# Nanobody design against a Spirosoma pentapeptide repeat protein

Target, a pentapeptide repeat-containing protein from Spirosoma: MHTFYLQTCDGDLIAEVSIAENSLTMAVQQAIDNNIDLSDADFQGKNLDSLLAAGAQLNRANFSQSSLVGADFSGAQLKDTSFAYADLTGAIFSNSSLNLLTDFTGSIMMNTIYETG

Starting nanobody (VHH), numbered sequentially along the chain: QVQLQESGGGLVQAGDSLRLSCTTSGSLSSLNSVGWFRQAPGEEREFGASINNDGIQIYADSVKGRFTISRDNAKNTVYLQMNSLKAEDTAVYYCAAVRRSRSGYRSRTIYWGQGTQVTVSS

All structures and binding outcomes here are computed predictions, with no affinity measurements behind them.

Round 1. I56V+R108Y was made in the starting design. I56, in CDR2, lay against target F104 and M109, while R108, in CDR3, touched target L101 and formed a salt bridge with D80. Predicted affinity was higher, and the pair became the baseline. V56 kept both contacts and added target Y114, and Y108 stayed on L101. Better hydrophobic packing may have outweighed the lost salt bridge, though neither substitution was tested alone.

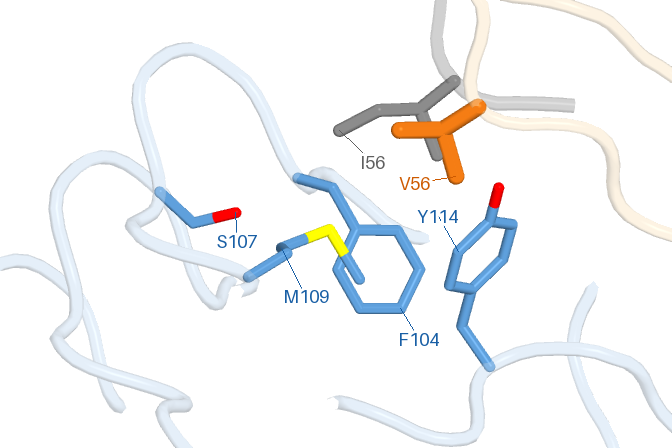
I56V beside target F104, M109 and Y114, with the old side chain gray, the new one orange and target residues blue. The close-ups each come from a single predicted structure, whose polar contacts are dashed; the discussion ignores those that don't recur across predictions.

Round 2. R100V replaced a CDR3 arginine that hydrogen-bonded to the backbone of target L101 and formed a salt bridge with D103. It scored far below the baseline. No reliable binding pose emerged. Valine is probably too short to cover this patch, and it offers no polar interaction in exchange.

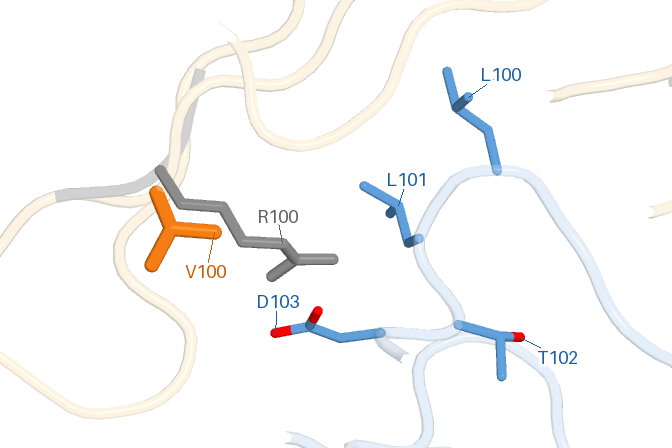
R100V with target L100, L101, T102 and D103.

Round 3. In G35Y+R106N, the CDR1 glycine had grazed target L100, and the CDR3 arginine had paired with target D40 and hydrogen-bonded to the R60 backbone. The combination was expected to hurt badly and was dropped. The model could not place the nanobody with confidence. Crowding near L100 by the tyrosine or loss of the salt bridge could be responsible.

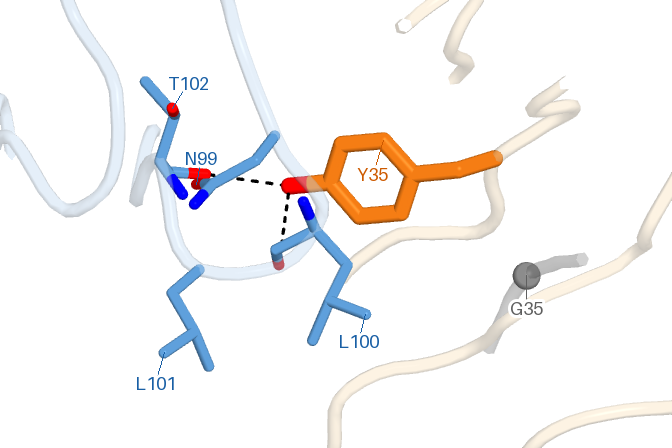
G35Y with target N99, L100, L101 and T102.

Round 4. N32D+Q57T+R100F altered all three CDRs. N32 and Q57 only brushed target T105 and Y114, respectively, while R100 engaged target L101 and D103. This variant scored above the baseline and replaced it. D32 and T57 remained peripheral, and F100 rested on L101 and D103. Binder R106 also settled against target R60 despite their like charges. The salt bridge to D103 was thus dispensable here, perhaps because a broad ring covers what valine could not.

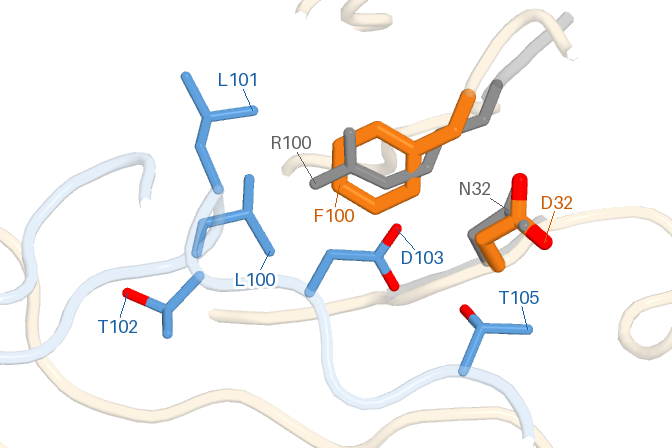
R100F and N32D with target L100, L101, D103 and T105.

Round 5. D32Y+S50T+I58L changed one residue at the edge, near target T105, and two CDR2 residues, with S50 on target L100 and I58 on target L98 and F104. Predicted affinity fell sharply, so the baseline stood. The complex had no dependable pose. Even modest changes of shape may disturb this hydrophobic patch, but the large tyrosine could also be at fault.

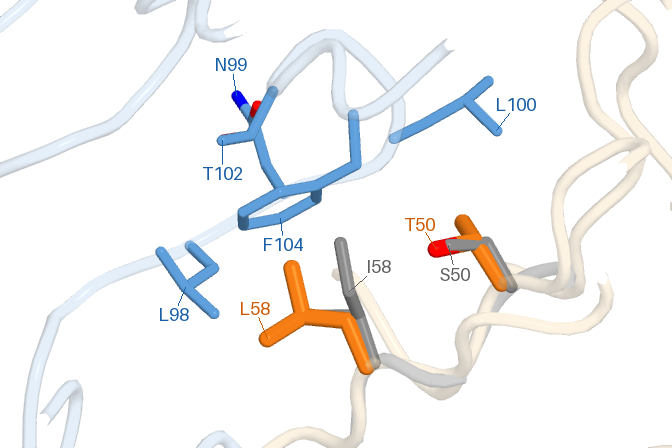
I58L and S50T, overlaid on the earlier design's pose, with target L98, N99, L100 and F104.

Round 6. S50F+T57M enlarged the serine on target L100 and the threonine that skimmed target Y114 and E115. The pair scored well below the baseline. F50 reached target N99, L100 and F104, but binder F47 lost L100, and binder V56 and I58 both lost F104. M57 stayed marginal. The new ring seemed to displace its neighbors from surfaces they already covered.

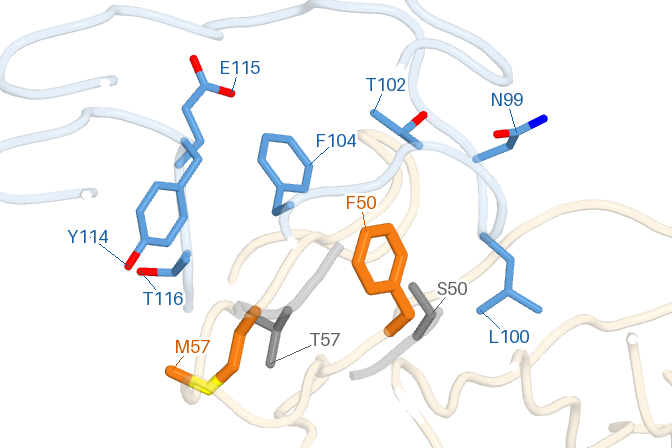
S50F and T57M with target N99, L100, F104, Y114 and E115.

Round 7. S50N+Y105Q put amides at two sites. S50 sat on target L100, and Y105, in CDR3, lay on target C9 and N62 with a hydrogen bond to the R60 backbone. Predicted affinity was much lower, and neither was kept. No convincing pose was found. An amide is likely a poor partner for leucine, and glutamine lacks tyrosine's flat packing surface.

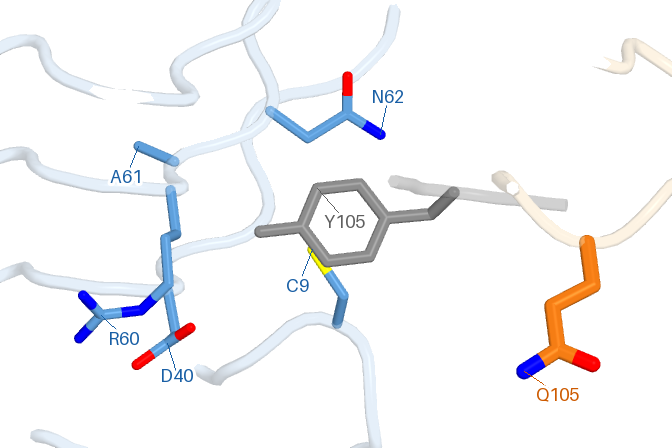
Y105Q, overlaid on the earlier design's pose, with target C9, R60, A61 and N62.

Round 8. I58A trimmed the CDR2 side chain touching target L98 and F104. This was expected to help and was carried forward. A58 contacted target L98 and N99. Binder T57 gained a backbone-to-backbone hydrogen bond with target E115, and binder D54 traded its bond to target G106 for one from its own backbone to Y114. Binder S33 also bonded to the target L100 backbone. Removing bulk apparently let CDR2 settle against the target's C-terminal segment.

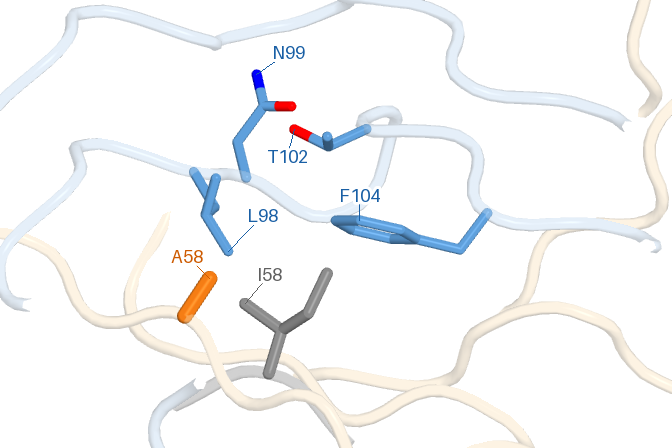
I58A with target L98, N99, T102 and F104.

Round 9. A58I+F100Y+Y105R came next. A58 had touched target L98 and N99, F100 target L101 and D103, and Y105 target C9, R60, N62 and S82. The variant scored below the baseline and was set aside. The pose shifted, with R105 moving to target D103 and T105, and Y100 bonding to the L101 backbone. The hydrogen bonds gained in round 8 disappeared, which suggests that the restored isoleucine contributed to the drop.

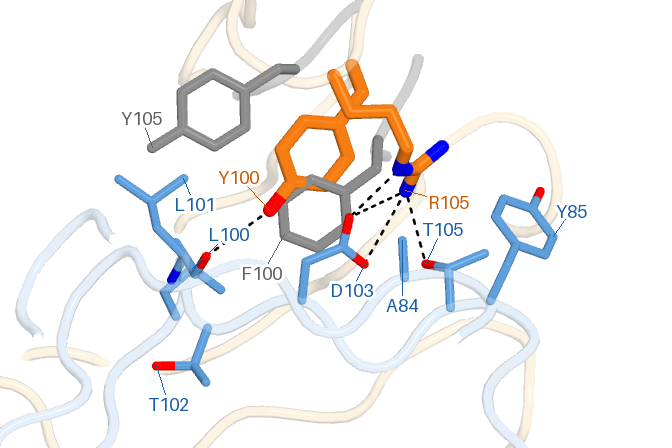
Y105R and F100Y with target L101, D103 and T105.

Round 10. V56W+F100Y enlarged the valine on target F104 and Y114 and added a hydroxyl to the ring on target L101 and D103. A large loss of affinity was predicted, leaving the baseline in place. W56 spread across target F93, F104, M109, T112 and Y114, and Y100 again bonded to the L101 backbone. However, binder T57 lost its hydrogen bonds to target E115. The tryptophan may have bought its extra packing by pushing CDR2 out of alignment.

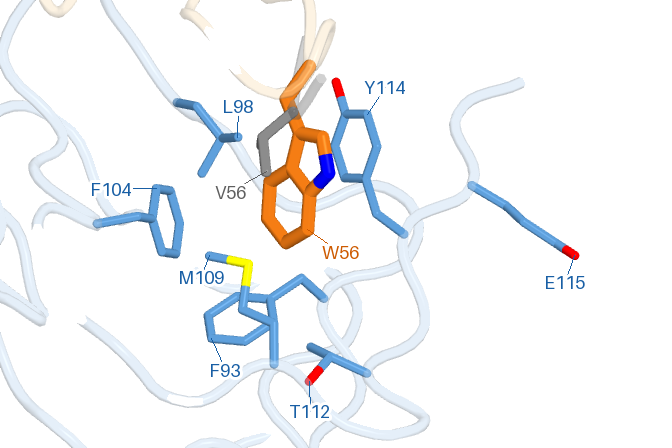
V56W with target F93, F104, M109, T112 and Y114.

Round 11. S50I+A58K+F100Y replaced residues resting on target L100, on L98 and N99, and on L101 and D103, respectively. The trio was expected to hurt severely and was discarded. Its pose was unresolved. Added bulk at binder positions 50 and 58, with a charge beside target L98, was a plausible cause.

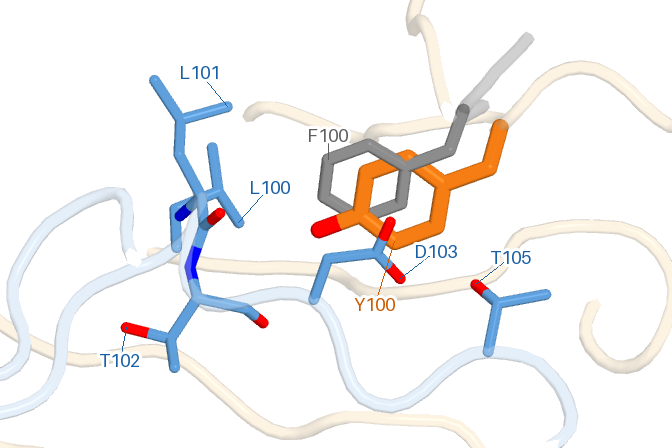
F100Y, overlaid on the earlier design's pose, with target L100, L101 and D103.

Round 12. N52L+T57V made CDR2 more hydrophobic. N52 had only slight contact with target F104, while T57 hydrogen-bonded to the target E115 backbone and touched T116. Predicted affinity was far lower than the baseline's. L52 pressed on F104, but binder V56 lost that contact, and V57 kept T116 without the bonds to E115. As in round 6, a new hydrophobic group may have competed with existing packing.

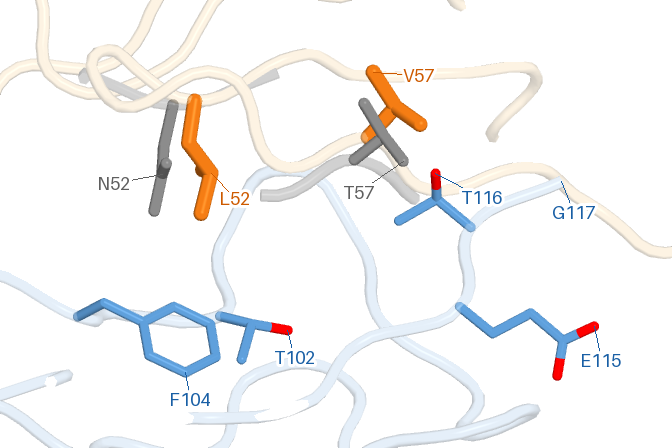
T57V and N52L with target F104, E115 and T116.

Round 13. S33A+T57A+R102P removed three polar side chains. S33 had hydrogen-bonded to the target L100 backbone, T57 to the target E115 backbone, and R102 to target Y85. The result scored above the baseline and took its place. A57 kept the backbone pairing with E115 and lay against E115 and T116, while A33 and P102 made only faint contacts. The contacts did not explain the gain, although proline may have stiffened CDR3.

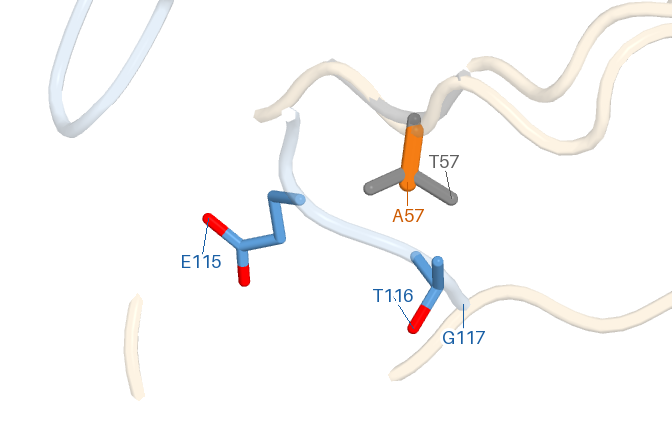
T57A with target E115, T116 and G117.

Round 14. D32G+V56N+Y105S involved D32 at the fringe near target T105, V56 on target F104, M109 and Y114, and Y105 on target C9, R60, N62 and S82. Predicted affinity dropped steeply, and the baseline was retained. No trustworthy pose remained. Two well-packed side chains had given way to polar ones, probably leaving both patches poorly covered.

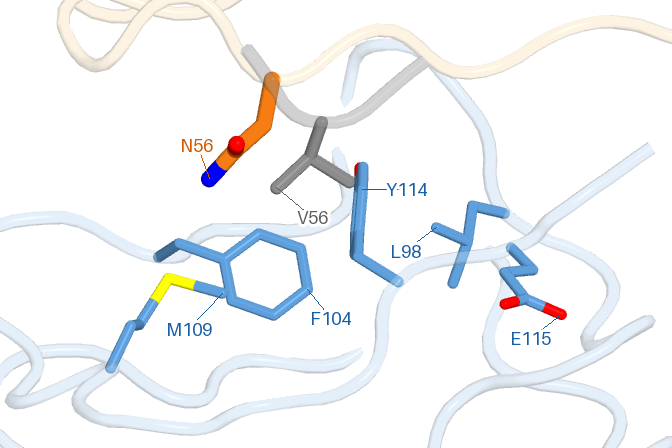
V56N with target F104, M109 and Y114.

Round 15. A57T+Y105R+Y108R changed the alanine paired with target E115, the tyrosine beside target R60 and N62, and the tyrosine on target L101. It scored below the baseline and was not adopted. T57 kept the pairing and R108 kept L101, but R105 only skimmed the target. Binder R106 lost its contact with R60 and a salt bridge to target D80. Loosening of this part of CDR3 was the likely cost.

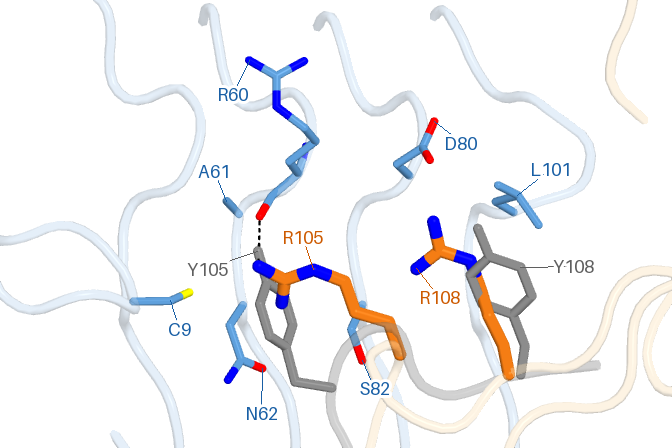
Y105R and Y108R with target R60, N62, D80 and L101.

Round 16. F100Y+Y105Q+I110V lay entirely in CDR3. F100 covered target L101 and D103, Y105 covered the patch around target N62, and I110 had no consistent contact. The set was expected to hurt greatly and was rejected. The pose was uncertain. Loss of the ring at 105 would fit round 7, though the added hydroxyl at 100 may have contributed.

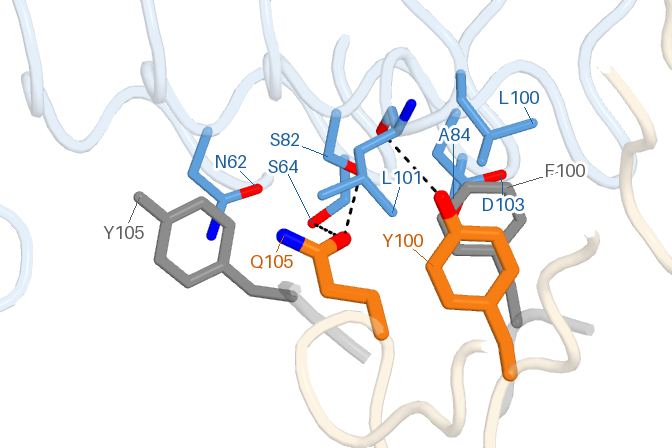
F100Y and Y105Q with target N62, S82, L101 and D103.

Round 17. S50F+F100Q changed the residue on target L100 and the one on target L101 and D103. The pair fell far short of the baseline in predicted affinity. The model settled on no clear pose. The crowding suspected in round 6 may have been compounded by losing aromatic cover over L101.

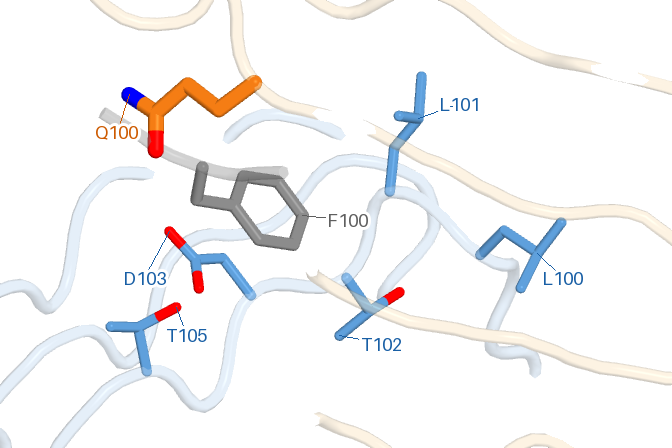
F100Q with target L100, L101, T102 and D103.

Round 18. In V34I+S50G+Y105T, V34 had grazed target L100, S50 had rested on it, and Y105 had spanned target C9, R60, N62 and S82. Predicted affinity was lower, so the baseline held. I34 and G50 hardly reached L100, T105 made no lasting contact, and binder R106 lost its salt bridge to target D80. The smaller side chains at 50 and 105 probably left gaps.

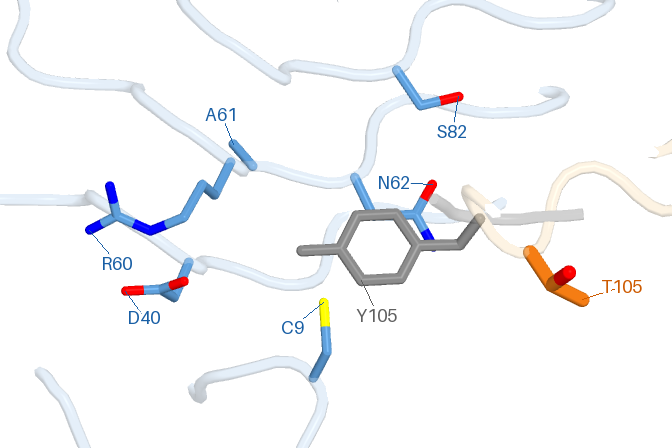
Y105T with target C9, R60, N62 and S82.

Round 19. I51L+Y59N+Y108F altered I51, which brushed target G117, Y59, which lay on target E115, and Y108, which lay on target L101. The variant scored far below the baseline. It gave no credible pose, so contacts could not identify the cause. Removing the ring from E115 was the largest chemical change and a reasonable suspect.

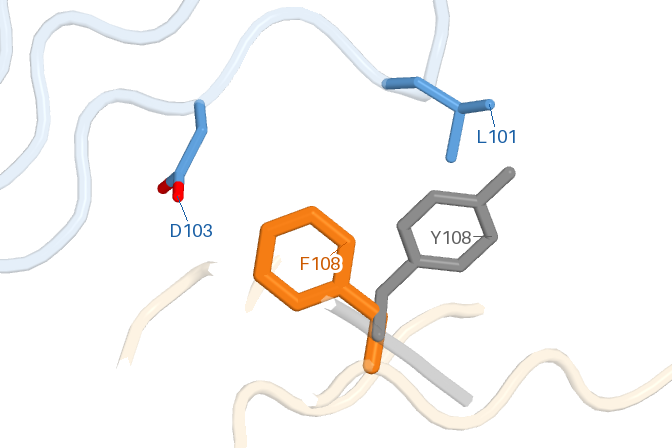
Y108F, overlaid on the earlier design's pose, with target L101 and D103.

The best design came from round 13. It carried N32D+S33A+I56V+Q57A+I58A+R100F+R102P+R108Y, had a confidently modelled interface, and scored far above the start.

Final sequence: QVQLQESGGGLVQAGDSLRLSCTTSGSLSSLDAVGWFRQAPGEEREFGASINNDGVAAYADSVKGRFTISRDNAKNTVYLQMNSLKAEDTAVYYCAAVRFSPSGYRSYTIYWGQGTQVTVSS

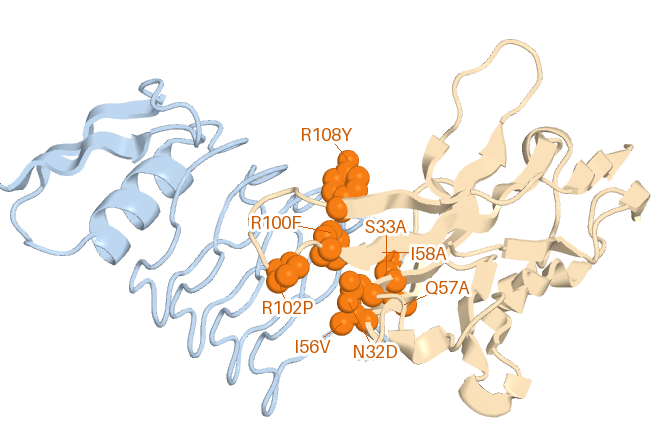
The final complex, with the target pale blue, the binder pale orange and side chains that differ from the start shown as orange spheres.

The predictions favor close hydrophobic cover of target L100 and L101, supplied by binder F37, F47, V98, F100 and Y108, with a small serine at 50. Binder position 100 appears to need a large side chain. Phenylalanine and arginine both served, valine did not, and tyrosine and glutamine appeared only in lower-scoring combinations.

In CDR2, they favor compact residues: V56 on target F104, M109 and Y114, A58 on target L98 and N99, and A57 pairing its backbone with target E115, which binder Y59 also covers. In CDR3, they favor Y105 across target C9, R60, N62 and S82, with binder R106 reaching target D80.

They argue against bulk at binder positions 50, 52, 56 and 58, and against replacing S50 or Y105, although most of that evidence came from combined substitutions. Extra contacts were not expected to help when they displaced existing packing or broke the backbone pairing with target E115.